The target is a PAS domain-containing protein from Neokomagataea, and the sequence used here may cover just one of its domains.

Target sequence: MSLPPQLLKYCESATVAISLASTEYGEPLLYVNPSFEQLTGYNGTELYGKNCRLLQKNSPNTENRKKIRDFINNDDIESIRTPLINFKKDNTPFVNLLFMSKLKNSIGKTEFLFASQFNVSHTYPNMISNYENNLENTLTNIPSIIRNNNLILSGSLSVVANAAATIAQAKIMLDQIDASYI

The binder is a 124-residue nanobody (VHH), numbered sequentially rather than by an antibody scheme.

Starting sequence: QVKLEESGGGLVQAGGSLRLSCAASERTVSDYAMAWFRQAPGAEREFVAVISWNGGRTYYADSVKGRFTISRDNAKVTVYLQMNNLKREDTAVYFCAVGRYPILPISPEYYQYWGQGTQVTVSS

In silico complex, binder last:
Amino acid sequence: MSLPPQLLKYCESATVAISLASTEYGEPLLYVNPSFEQLTGYNGTELYGKNCRLLQKNSPNTENRKKIRDFINNDDIESIRTPLINFKKDNTPFVNLLFMSKLKNSIGKTEFLFASQFNVSHTYPNMISNYENNLENTLTNIPSIIRNNNLILSGSLSVVANAAATIAQAKIMLDQIDASYI
Amino acid sequence: QVKLEESGGGLVQAGGSLRLSCAASERTVSDYAMAWFRQAPGAEREFVAVISWNGGRTYYADSVKGRFTISRDNAKVTVYLQMNNLKREDTAVYFCAVGRYPILPISPEYYQYWGQGTQVTVSS
Repeated sequence: MSLPPQLLKYCESATVAISLASTEYGEPLLYVNPSFEQLTGYNGTELYGKNCRLLQKNSPNTENRKKIRDFINNDDIESIRTPLINFKKDNTPFVNLLFMSKLKNSIGKTEFLFASQFNVSHTYPNMISNYENNLENTLTNIPSIIRNNNLILSGSLSVVANAAATIAQAKIMLDQIDASYI
Repeated sequence: QVKLEESGGGLVQAGGSLRLSCAASERTVSDYAMAWFRQAPGAEREFVAVISWNGGRTYYADSVKGRFTISRDNAKVTVYLQMNNLKREDTAVYFCAVGRYPILPISPEYYQYWGQGTQVTVSS
């Protein structure tokens, strides 16, 4: 099954970073939008066909990678939200507050992985609220766009309970990697 | 059944310019990315440039960056390649291609329709 052109056209203008991946071995990236390119510094043509974990390099994300693998392998888990240490193309580290959900066909098989990314280590609480509102809006709009392709977007966004605490924890994650990465 | 017809090729001296055009037979092509590839004799087909369905994003091979410009006119269902400061290495058959998505990777396997090609020859 191919990604619906109308979904890609919608994602192209979205203000939140979006990536779409296949469920084939290695979960290859099929699409990244301009906001994703802006966030990461990568041109999409450098990323297509590759797994998005390349942004992690050798960072210590072991527990959170396991959560993502469990999400991918278990159809009962409809969405996930987890922080990951990522690196921009210029090697600037940040904490990506990753949201993932699934695009399922009419029999409930996952056809594509949907993800949105946000730099939570270099932000403020009102910026998280703005991002979450935009992401919720995006997630609300996608179902009507993909209806004619017999795809269903699973899962929903649970907003962060305490933005300041989330930012503080992300900064702690970065401080630990700066000490060991050097 | 989509047909792609390239035009604008020919013989040009090094440092000169050419403008290639590719017209598509079906308006549905306006929903997809369009690209130019080229193939020199005895070589594999190589990526030159790609433009998204709305023209909002373009990507170029390193060998042509700064010299070539891809554009499209969706009213005419046509993609263009403006080639400036041509070099002998640019001599090839140039192919227009239509992708399966509005935004595409640079690999040929992601393209669903291909033109027959137009020859560009750059002389010294």

The site on the target takes in helical residues P5, L8, K9, E12, P34, E37, G44 and T45, strand residues L30, Y31 and V32, and loop residues S2, L3, N33, N43 and Y48. At the start, the binder's CDR1 meets target P5 and K9, its CDR2 stretches from K9 and E12 across to E37 and T45, and its CDR3 lies against L3, L8, Y31, Y48 and their neighbours.

All structures and outcomes here are computed, and none is confirmed by experiment. Each variant is built on and compared with the incumbent, the best design up to that point. Substitutions always refer to the binder.

P105Y replaces a CDR3 proline that rests against target Y48. By the model, the variant is more likely to bind, and it becomes the incumbent. The tyrosine keeps the Y48 contact and adds a hydrogen bond to the target's L30 backbone, which probably helps anchor the loop. Elsewhere, binder I103 picks up target L8, while binder R57 and Y59 lose some contact with target E37.

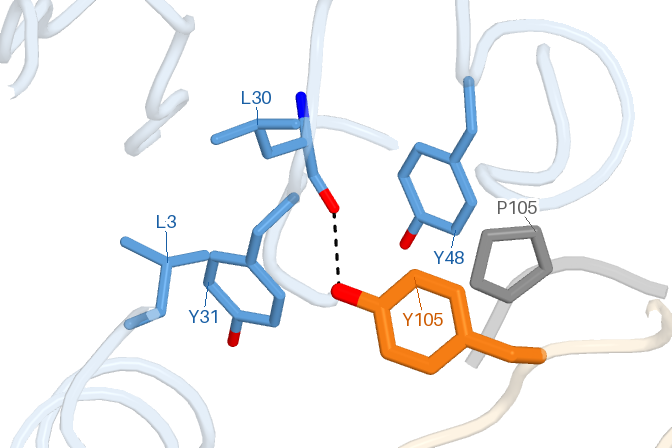
P105Y near target L3, L30, Y31 and Y48, with the old side chain gray, the new one orange and target residues blue. In every panel, a dashed line is a polar contact in that particular model; the text follows the consensus of the predictions, so the two can differ.

P102S changes a CDR3 proline nestled against P5, L8 and K9 of the target helix. The model makes binding far less likely and cannot place the nanobody with confidence. Serine offers less nonpolar surface and frees the backbone, so both the fit and the loop's shape may suffer.

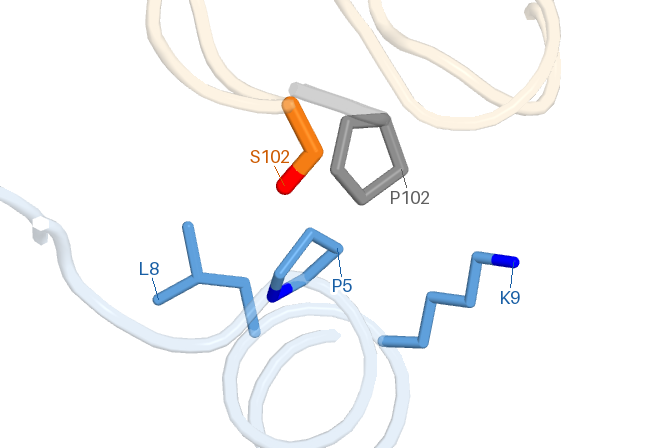
P102S beside target P5, L8 and K9.

Y105L puts leucine in place of the tyrosine that touches target Y48 and hydrogen-bonds to the L30 backbone. Predicted binding becomes much less likely, and no reliable complex emerges. Leucine's side chain cannot make that bond, though this is only a partial explanation, since the original proline also lacks it.

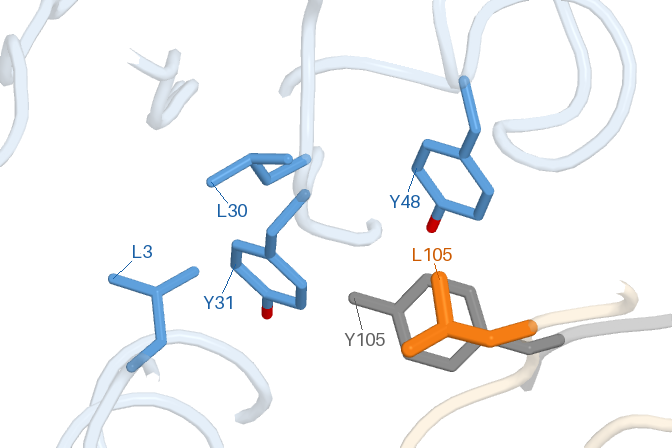
Y105L with target L3, L30, Y31 and Y48.

In CDR1, D31L removes the aspartate that forms a salt bridge with target K9. This variant is far less likely to bind in the model, and its position on the target is uncertain. Leucine is similar in size but uncharged, which suggests that the lysine needs a negative partner.

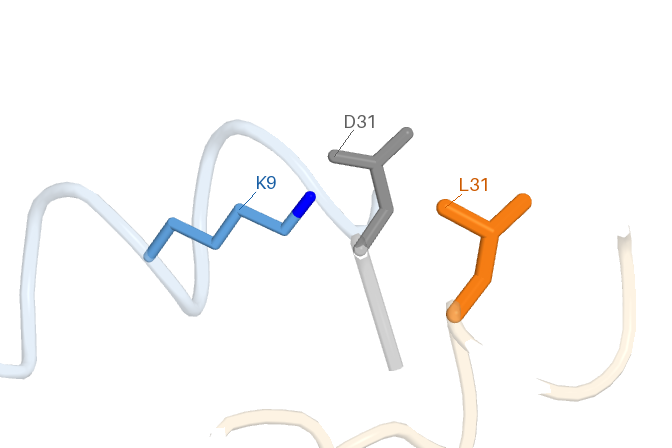
D31L next to target K9.

I103E brings an acid into CDR3, where isoleucine sits against target L8, E12 and Y31. The modelled chance of binding drops sharply, leaving no trustworthy pose. A carboxylate here would probably be partly buried against L8 and Y31 and repelled by E12.

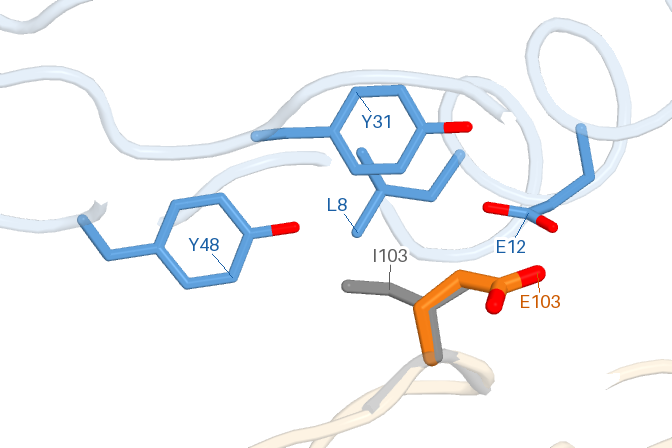
I103E, laid onto the incumbent's pose, with target L8, E12, Y31 and Y48.

Y105F takes only the hydroxyl from the tyrosine that contacts target L30 and Y48. The model rates the variant much less likely to bind and settles on no convincing arrangement. Because the ring remains, the result points to the hydroxyl, the presumed link to the L30 backbone, as central to what tyrosine contributes.

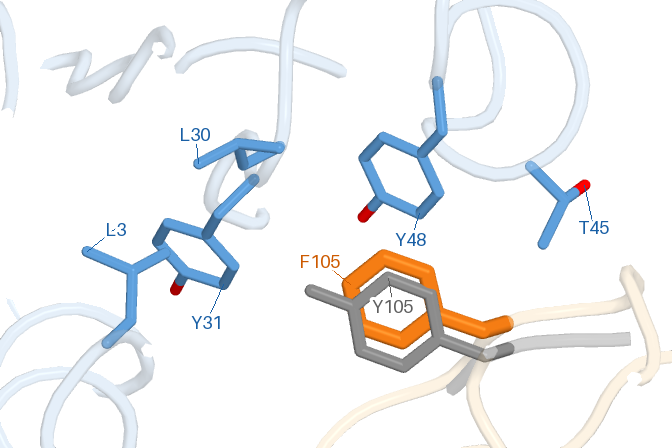
Y105F among target L3, L30, Y31, T45 and Y48.

Y101R swaps a CDR3 tyrosine lying against target S2, L3 and L8 for arginine. Binding is far less likely by the model, with no dependable docking. A long, positively charged side chain may be a poor match for the two leucines near the target's N-terminus.

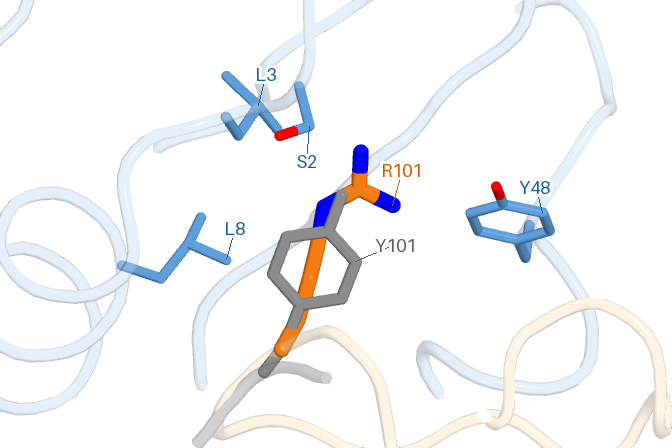
Y101R with target S2, L3, L8 and Y48.

Y101I tries a branched hydrocarbon in place of the same tyrosine, against target S2, L3 and L8. It too is predicted to be much less likely to bind, and the complex is poorly defined. Nonpolar character alone seems insufficient, perhaps because isoleucine is shorter, branches close to the backbone and has no polar tip.

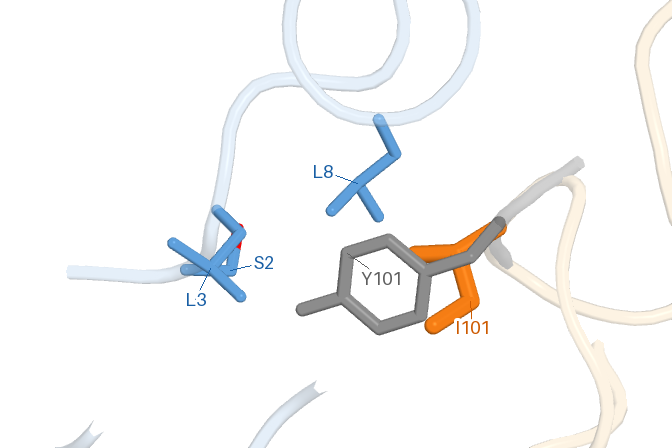
Y101I beside target S2, L3 and L8.

With Y105V, valine replaces the tyrosine spanning target Y48 and the L30 backbone. The computed likelihood of binding falls steeply, and the model is unsure where the binder sits. Valine has neither the reach nor the hydroxyl that the bond to L30 appears to require.

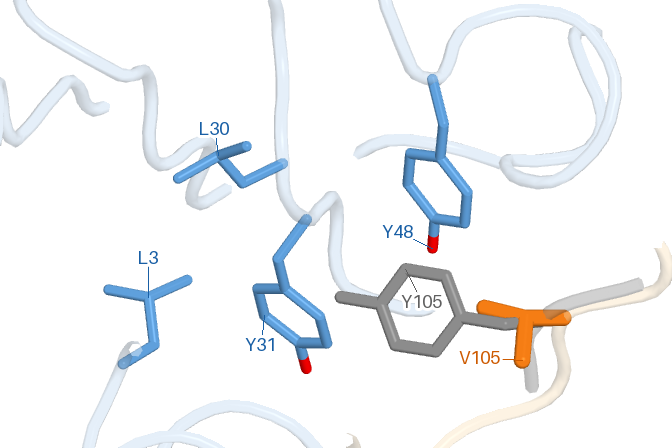
Y105V near target L3, L30, Y31 and Y48.

I106Y enlarges a CDR3 residue that leans on target T45. By the model, the variant is less likely to bind. The tyrosine still touches T45, binder R57 and Y59 regain contacts with target E37, and binder Y110 reaches target Y48, but binder I103 loses target E12. The larger ring may nudge the loop out of position, although the contacts do not clearly account for the decline.

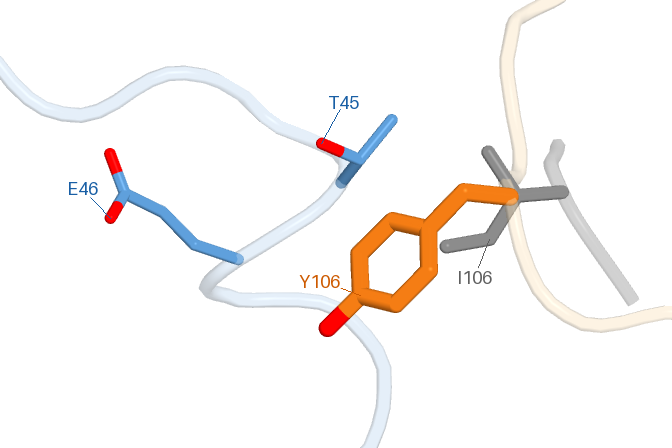
I106Y with target T45 and E46.

Y101Q exchanges the tyrosine on target S2, L3 and L8 for glutamine. The model finds this variant far more likely to bind, and it takes over as the incumbent, keeping Y105. The glutamine stays against L8 and hydrogen-bonds to the L3 backbone, while the S2 contact goes and binder Y59 slips off target T45. A slim, neutral side chain with a polar end probably suits this mix of leucine surface and exposed backbone better than charged arginine or purely nonpolar isoleucine.

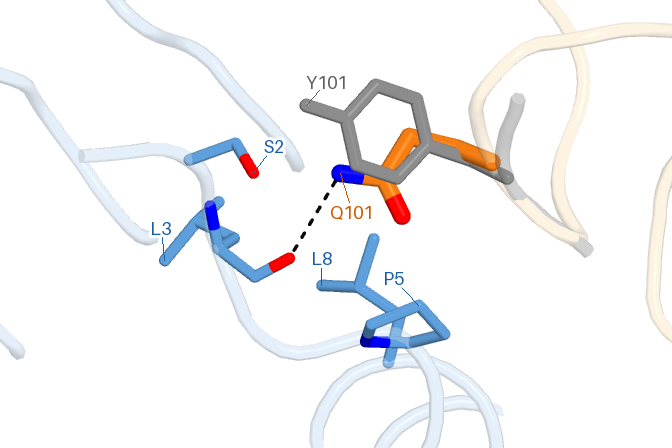
Y101Q with target S2, L3, P5 and L8.

Y105M substitutes flexible methionine for the tyrosine at target L30 and Y48. Modelled binding is much less likely. Methionine maintains the Y48 contact but not the bond to L30, and binder I103 loses target E12. New contacts from binder Y59 to target T45 and from binder Y110 to target Y48 do not compensate, again suggesting that touching Y48 is not enough.

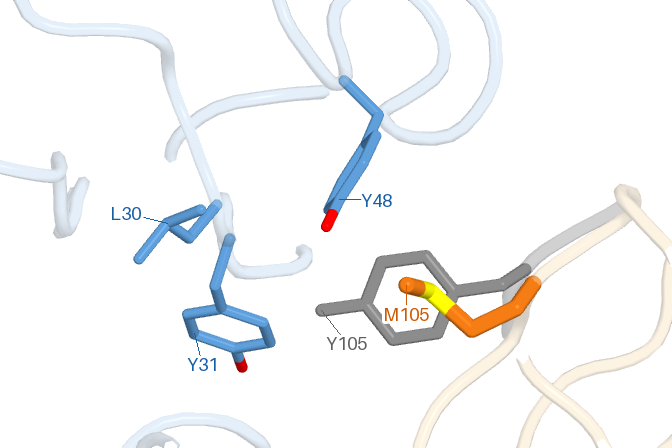
Y105M beside target L30, Y31 and Y48.

D31R reverses the charge of the aspartate paired with target K9. The variant is far less likely to bind, according to the model, which finds no credible placement for it. Arginine would remove the salt bridge and set one positive charge against another.

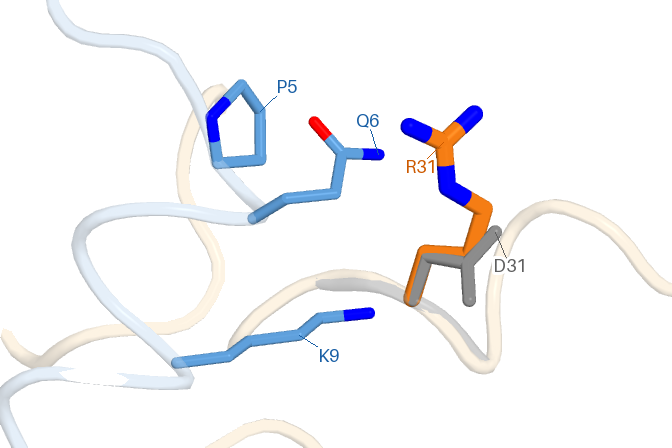
D31R, laid onto the incumbent's pose, with target P5, Q6 and K9.

L104P alters a CDR3 leucine that only grazes target T45 and Y48. Binding becomes more likely in the model, so this is the new incumbent, with Q101 and Y105 retained. The proline merely brushes Y48, but binder R57 gains a hydrogen bond to the target's V32 backbone and contact with N33 and E37. The benefit is probably indirect, with proline stiffening CDR3 in a shape that lets the rest of the interface settle.

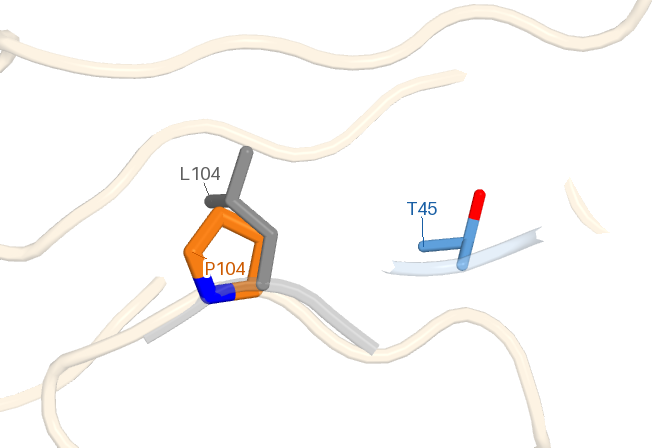
L104P next to target T45.

D31E lengthens the acid that pairs with target K9 by one methylene group. By the model, the variant is about as likely to bind as the incumbent, which stays in place. Glutamate forms the same salt bridge. Taken with leucine and arginine, this suggests that negative charge matters here more than exact length.

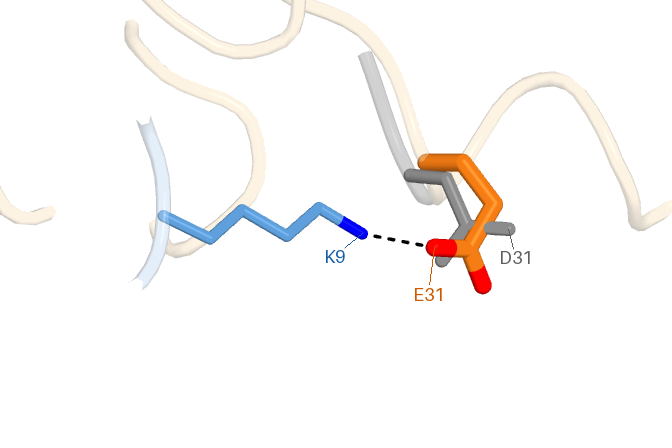
D31E facing target K9.

Y105S shrinks the tyrosine that reaches target L30 and Y48 to a serine. The prediction is that it is less likely to bind. Serine holds no lasting contact with the target, and binder I103 loses target E12. Its hydroxyl presumably lies too far from L30 to bond. The contacts leave unexplained why this setback is milder than those with the nonpolar replacements for Y105.

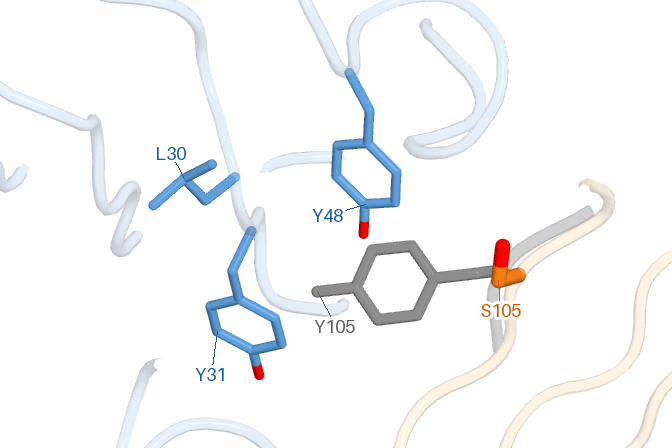
Y105S with target L30, Y31 and Y48.

The best design overall carries Y101Q, L104P and P105Y, all in CDR3. By the model, it is far more likely to bind than the starting nanobody, and its interface is predicted with confidence.

Final sequence: QVKLEESGGGLVQAGGSLRLSCAASERTVSDYAMAWFRQAPGAEREFVAVISWNGGRTYYADSVKGRFTISRDNAKVTVYLQMNNLKREDTAVYFCAVGRQPIPYISPEYYQYWGQGTQVTVSS

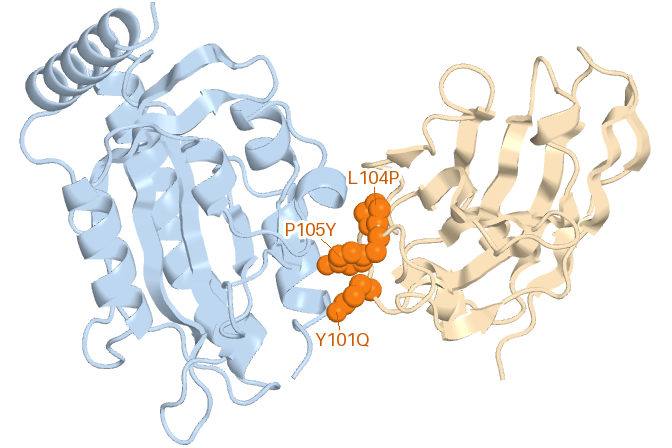
The final complex, with the target pale blue, the binder pale orange and the side chains that differ from the start as orange spheres.

The predictions favor a CDR3 that combines nonpolar contact with hydrogen bonds to the target's backbone. Glutamine at binder position 101 bonds to target L3 while resting on L8, and tyrosine at 105 bonds to target L30 while resting on Y48. Between them, the model prefers proline at 102 against target P5, L8 and K9, isoleucine at 103 against L8, E12 and Y31, and proline at 104, apparently for loop shape. Isoleucine suits position 106 on target T45. In CDR1, position 31 calls for an acid, aspartate or glutamate, opposite target K9.

CDR2 supplies the rest of the modelled interface, though no substitution tests it. Binder W53 covers target K9 and E12, R57 forms salt bridges with E12 and E37 and bonds to the V32 backbone, and Y59 bonds to E37 and the G44 backbone.

The predictions argue against leucine or a positive charge at binder position 31, arginine or isoleucine at 101, serine at 102, an acid at 103 and tyrosine at 106. At 105, they disfavor every replacement tried for tyrosine, even one as close as phenylalanine.